# Substitutions in a minibinder against a DUF306 domain

The target is a DUF306 domain-containing protein from Candidatus Rokubacteria: MHDSFMARQAALLVNTWELALIERPDGQALTPDKPARYTLRLVEDGVVAIRAGDAWGVGAFTLAGQSLTFDRIVFAEGLPSESFAQVFVEALRAARTYVTRPGDLWVSAHPPFRILKFTAIQPHRW

The starting binder has 65 residues: MSRRERRRAAVAILIRALRLARRLFGGPGALNRETIRKIVRAYNRQDPDVPLTEEDEDYIISQFD

The predicted pose of the binder on its target:
Amino acid sequence: MHDSFMARQAALLVNTWELALIERPDGQALTPDKPARYTLRLVEDGVVAIRAGDAWGVGAFTLAGQSLTFDRIVFAEGLPSESFAQVFVEALRAARTYVTRPGDLWVSAHPPFRILKFTAIQPHRW
Amino acid sequence: MSRRERRRAAVAILIRALRLARRLFGGPGALNRETIRKIVRAYNRQDPDVPLTEEDEDYIISQFD
Repeated sequence: MHDSFMARQAALLVNTWELALIERPDGQALTPDKPARYTLRLVEDGVVAIRAGDAWGVGAFTLAGQSLTFDRIVFAEGLPSESFAQVFVEALRAARTYVTRPGDLWVSAHPPFRILKFTAIQPHRW
Repeated sequence: MSRRERRRAAVAILIRALRLARRLFGGPGALNRETIRKIVRAYNRQDPDVPLTEEDEDYIISQFD
């Protein structure tokens, strides 16, 4: 079963997503030192839990077709100035559209970003 | 949708999001009163359409006692 709308939404909402890289419009890739510290978990009622470095936060998301946007992102602790965590959250706030495949999530974003690429975390129980 | 309705919707979304975060990131004490206050204050600093009140903050805290 290939990229049906239903399969794409199901994959998006059943996985925890670990950031592999953020790509700029010129093709530069920004990679996290510890991918496990940069994660998303989206659930069907429109809320997202976010890990960004040593901090965690929450927010809302809206899906419409291939559109994926985040809003109301707030963190329990301030993010360190000039940190990769700040870059990650800024990129999430710039999100526009998404594509999923088994194990992969690519999110396009407005400049100064282009794409965030995530991989699914496959816990031992599955 | 009225201002009051939008504020109540924002409170509901925040409570659901915090429950998710507790499930995923929490151990004992991860989501205490002080942390919730920080979250609500951070939310309001982002100039939301309708800011949360002190009554909203108390209500949210009560959901996690």

The site spans target strands bearing Arg41, Val43, Val47 to Arg51 and Trp56 to Ala60, along with loop residues Asp45 and Arg72 to Glu77. The binder lays helix 1 across the strands and helix 2 against the Arg72 loop. Every structure and outcome here is computed, with nothing measured.

Each variant is made from the incumbent, the best design so far, and compared with it. Substitutions always refer to the binder.

## Leu14→Ile and Leu18→Arg

Against the starting design, this variant is predicted to bind much more weakly. In helix 1, Leu14 grazes target Val58, while Leu18 lies against target Trp56 and Val58. The variant has no reliable pose. A charge on this nonpolar patch is a plausible cause, though the two effects cannot be separated.

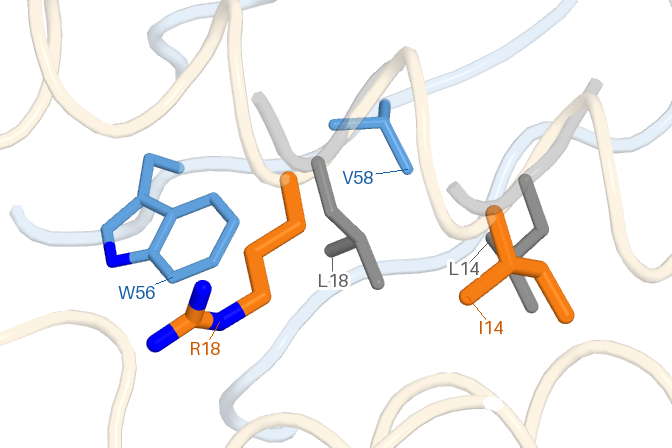
Leu14→Ile and Leu18→Arg on the earlier pose near target Trp56 and Val58, with old side chains gray, new ones orange and target residues blue. In every panel, a dashed line is a polar contact in that particular model; a bond that most other predictions lack is treated as absent in the text.

## Leu31→Phe and Tyr43→Lys

Under these substitutions, predicted affinity falls sharply. Phe31, in the binder's loop, keeps leucine's contact with target Trp56, which binder Ile39 now also reaches. In helix 2, Tyr43 rests against target Arg72 and Val74, whereas lysine only brushes Val74. Trading a broad ring for a positive charge near an arginine may hurt, but Phe31 could also contribute.

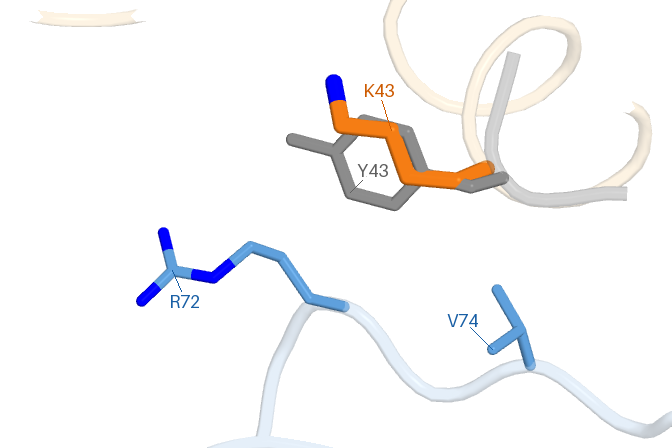
Tyr43→Lys with target Arg72 and Val74.

## Thr35→Trp

With Thr35→Trp, modelled binding gets much worse. Threonine in helix 2 touches target Trp56, and tryptophan reaches both Trp56 and Ala76. However, binder Leu18, Ala21 and Leu31 all lose Trp56, suggesting that the bulky ring disrupts the fit around it.

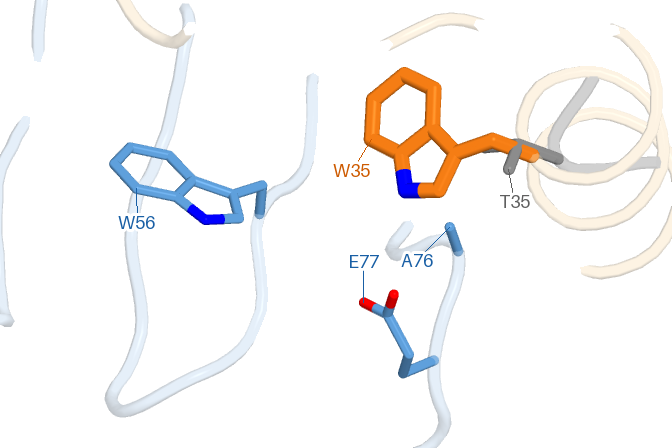
Thr35→Trp with target Trp56, Ala76 and Glu77.

## Ala21→Asn and Leu31→Pro

This variant is expected to bind far more weakly than the incumbent. Ala21 in helix 1 and Leu31 in the loop both contact target Trp56, and no dependable pose emerges once they are replaced. Asparagine adds polar bulk and proline constrains the backbone, so either might spoil the fit.

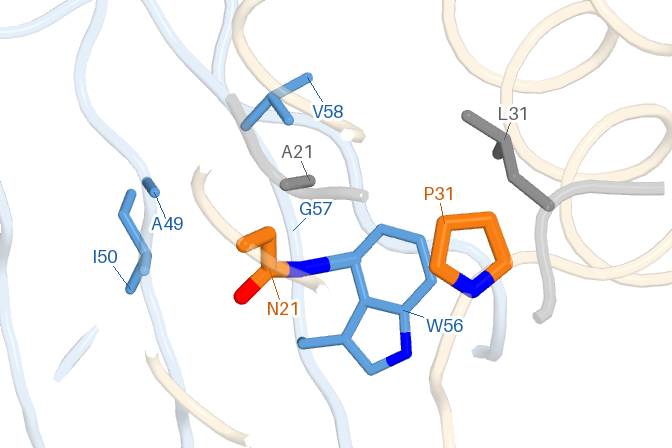
Ala21→Asn and Leu31→Pro with target Ala49, Trp56 and Val58.

## Leu18→Gln and Gln46→Arg

Computed affinity drops steeply under this pair. Leu18 covers target Trp56 and Val58, and Gln46 in helix 2 hydrogen-bonds to the backbone of target Ile73. The variant cannot be placed with confidence. Both polar replacements of Leu18 accompany large losses, hinting at a need for nonpolar character, although neither comes alone.

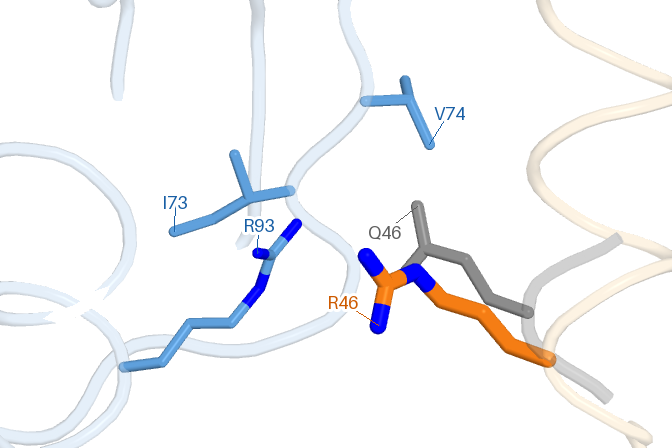
Gln46→Arg with target Ile73, Val74 and Arg93.

## Ile39→Met

With Ile39→Met, predicted binding stays about where it is. Methionine retains this helix 2 position's contacts with target Val74, Phe75 and Ala76 and adds Trp56. A flexible nonpolar chain apparently serves as well as a branched one. The starting design remains the incumbent.

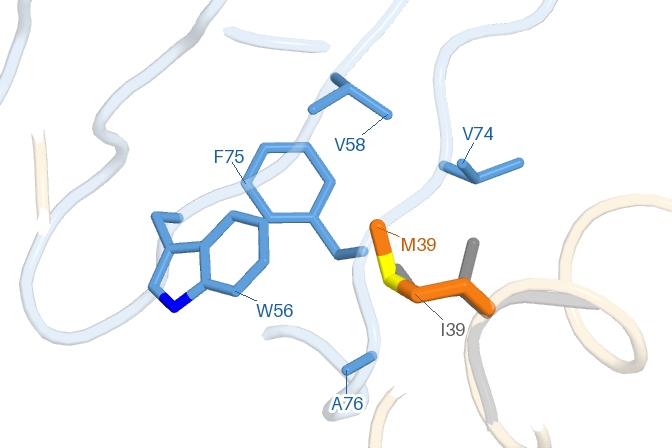
Ile39→Met with target Trp56 and Val74 to Ala76.

## Leu24→Glu

The Leu24→Glu variant is predicted to bind more tightly than the incumbent. Leucine in helix 1 leans against target Arg41. Glutamate keeps that contact, adds a salt bridge to it and reaches target Ala49, while binder Arg16 gains target Val47. Both charge pairing and improved packing may contribute. This variant becomes the incumbent.

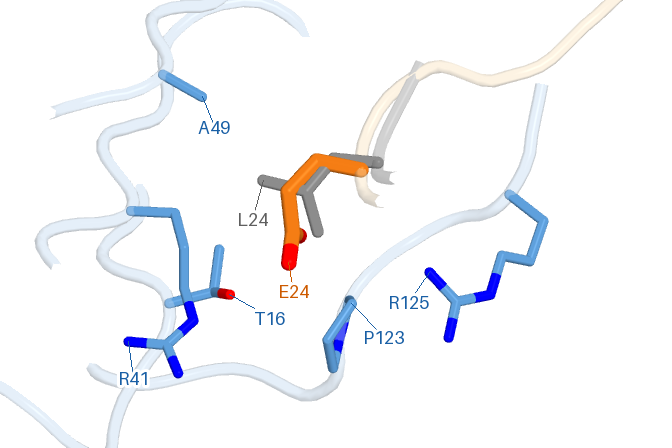
Leu24→Glu with target Thr16, Arg41 and Ala49.

## Phe25→Val and Tyr43→Asp

Under these substitutions, modelled affinity falls a long way. Phe25 in helix 1 spans target Ala49, Ile50, Arg51 and Trp56, while Tyr43 meets target Arg72 and Val74. No reliable pose remains. The smaller replacements probably cannot cover the surface these rings do, though each one's share is unknown.

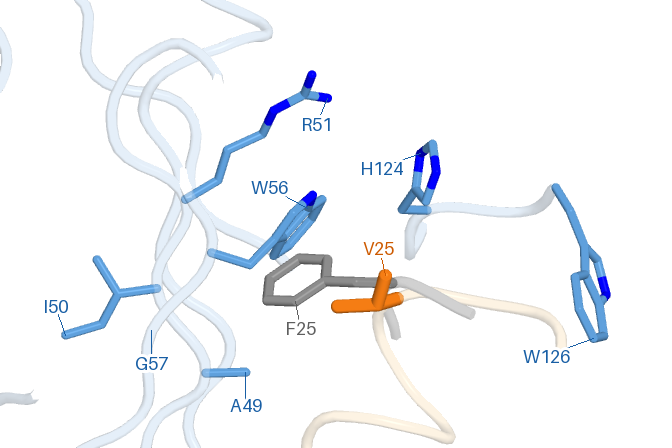
Phe25→Val with target Ala49, Ile50, Arg51 and Trp56.

## Leu31→Ile

For Leu31→Ile, expected binding is essentially unchanged. Isoleucine preserves the loop's contact with target Trp56, although binder Leu18 loses target Val58. The position seems to accept either aliphatic shape, and the incumbent keeps leucine.

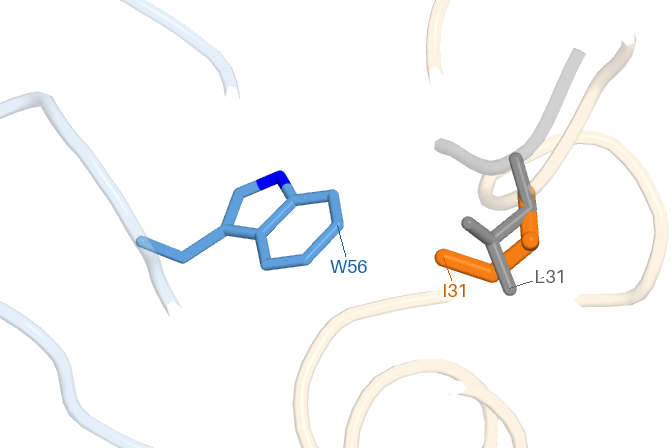
Leu31→Ile with target Trp56.

## Ile39→Glu

The Ile39→Glu variant is computed to bind much more weakly. Isoleucine nestles against target Val74, Phe75 and Ala76, whereas glutamate leaves no trustworthy pose. Since methionine is tolerated, the likely problem is burying a charge against a nonpolar surface.

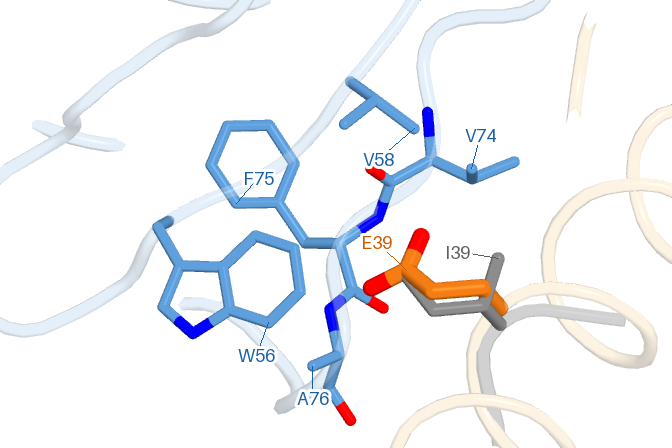
Ile39→Glu laid onto the earlier pose, with target Trp56 and Val74 to Ala76.

## Leu20→Arg and Glu24→Lys

Under this pair, predicted affinity moves downward, and the binder adopts a different pose. In helix 1, Leu20 covers target Val43 and Val47 to Ala49, and Glu24 pairs with target Arg41. Arg20 instead meets target Val74 and Ala76 and hydrogen-bonds to the Phe75 backbone, while Lys24 meets target Arg72 and Val74. Charge on the nonpolar strands, repulsion from Arg41, or both could drive the shift.

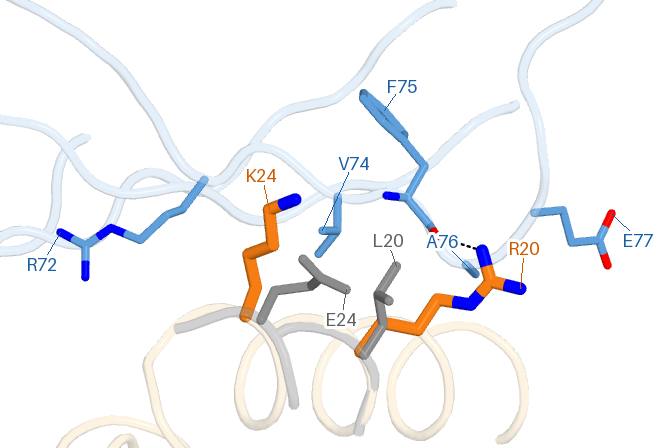
Leu20→Arg and Glu24→Lys, with the old binder laid onto the new pose near target Arg72 and Val74 to Ala76.

## Ala17→Val and Gly26→Asn

With these helix 1 substitutions, modelled binding gets far worse. Ala17 fits against target Val47 and Val58, while Gly26 only skims target Trp126. The variant has no dependable pose. Crowding by a branched side chain at position 17 is a reasonable suspicion, but it is not tested alone.

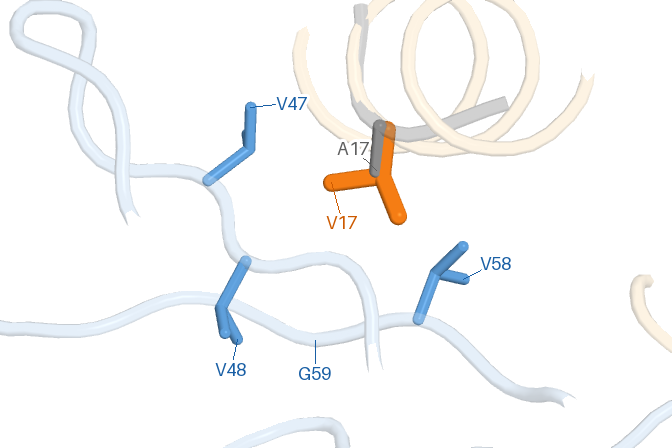
Ala17→Val laid onto the earlier pose, with target Val47, Val48, Val58 and Gly59.

## Gly26→Ile

This variant and the incumbent are predicted to bind about equally. Glycine is at the fringe of the interface, and isoleucine reaches target Trp56 without evident benefit, so glycine stays. The room available here adds to the suspicion of Val17 in the preceding variant, although asparagine may behave differently.

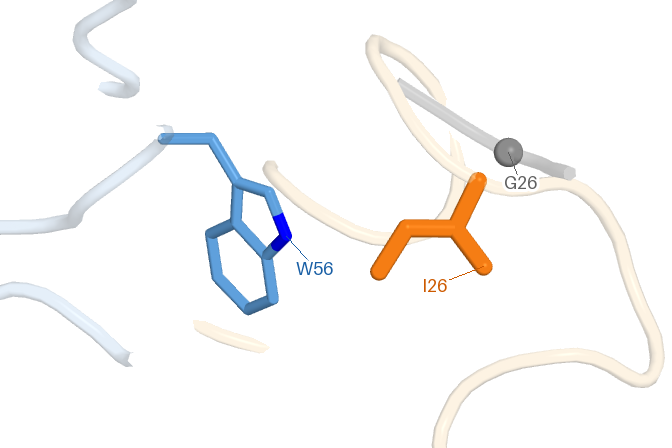
Gly26→Ile with target Trp56.

## Glu24→Val

Under Glu24→Val, computed affinity hardly moves. Valine keeps the contacts with target Arg41 and Ala49 but cannot form the salt bridge, which therefore appears dispensable. Glutamate and valine both reach Ala49 where leucine does not, so fit may matter more than charge. Glu24 is retained.

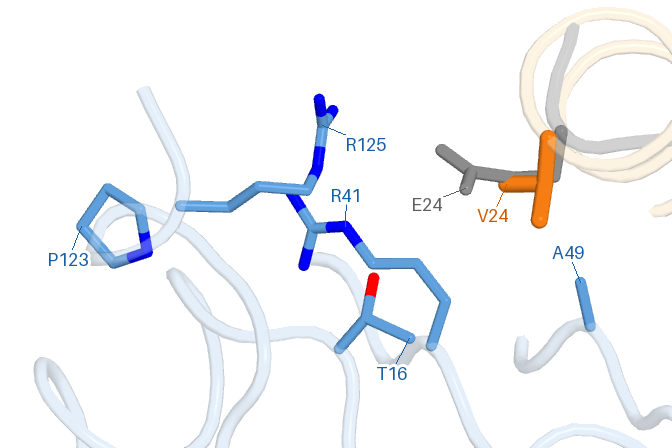
Glu24→Val with target Thr16, Arg41 and Ala49.

## Arg23→Glu and Lys38→Leu

With this pair, expected binding gets worse. Arg23 in helix 1 grazes target Val43, and glutamate makes no lasting contact. Lys38 in helix 2 forms a salt bridge with target Glu77, whereas leucine merely brushes target Ala76. Binder Arg16 also loses a hydrogen bond to the target Asp45 backbone. The missing salt bridge is a likely contributor, though not an isolated one.

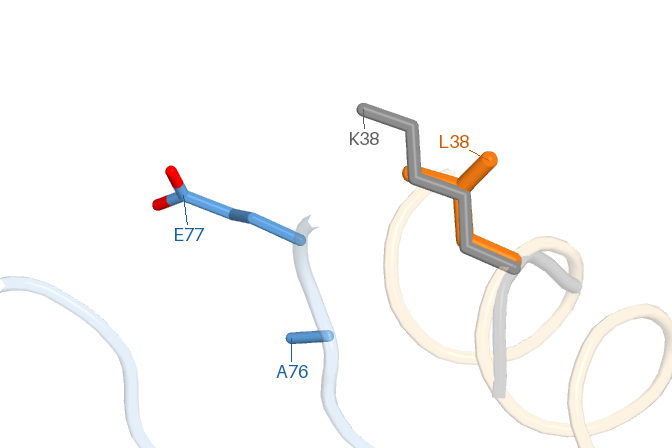
Lys38→Leu with target Ala76 and Glu77.

## Ile13→Phe and Pro28→Glu

This helix 1 variant is predicted to bind more tightly than the incumbent. Ile13 only skims target Val47, Ala60 and Arg72, while phenylalanine settles against all of them and Gly59. Pro28 has no steady contact, but glutamate forms a salt bridge with target Arg51. Binder Ala30 gains target Trp56, while binder Arg16 loses target Val47 and its hydrogen bond and salt bridge with Asp45. Fuller packing and the new charge pair may outweigh those losses, but neither substitution can be credited alone. Both are carried forward.

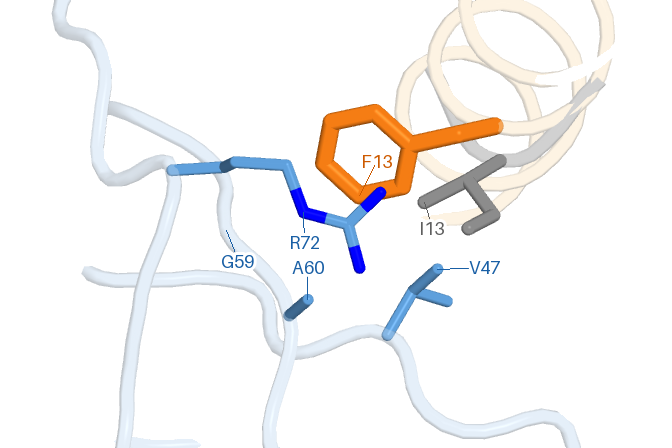
Ile13→Phe with target Val47, Gly59, Ala60 and Arg72.

## The resulting design

The best design overall combines Ile13→Phe, Leu24→Glu and Pro28→Glu: MSRRERRRAAVAFLIRALRLARREFGGEGALNRETIRKIVRAYNRQDPDVPLTEEDEDYIISQFD

Its interface is modelled with confidence, and it is predicted to bind far better than the starting design.

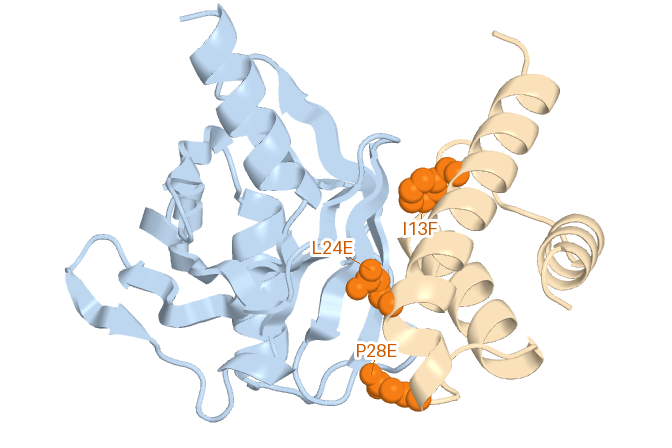
The final complex, with the target pale blue, the binder pale orange and the substituted side chains as orange spheres.

## What the target asks of a binder

The predictions favor a close-fitting nonpolar core. Binder Leu18, Ala21, Phe25 and Leu31 surround target Trp56, while Ala17 and Leu20 cover the strands around target Val47. Position 39 needs a nonpolar chain, such as isoleucine or methionine, against target Val74 to Ala76. Position 31 accepts leucine or isoleucine, and position 24 suits glutamate or valine beside target Arg41 and Ala49.

Paired substitutions give more tentative support to aromatic rings at binder positions 13, 25 and 43, and to small side chains at 17 and 21. They also favor polar partners around the core: Glu28 for target Arg51, Lys38 for target Glu77 and Gln46 for the target Ile73 backbone.

The clearest things to avoid are tryptophan at position 35 and glutamate at 39, with polar or charged residues at 18 and 20 also suspect. Extra contact with target Trp56 brings no predicted gain by itself, so preserving the fit around that ring appears more useful than adding to it.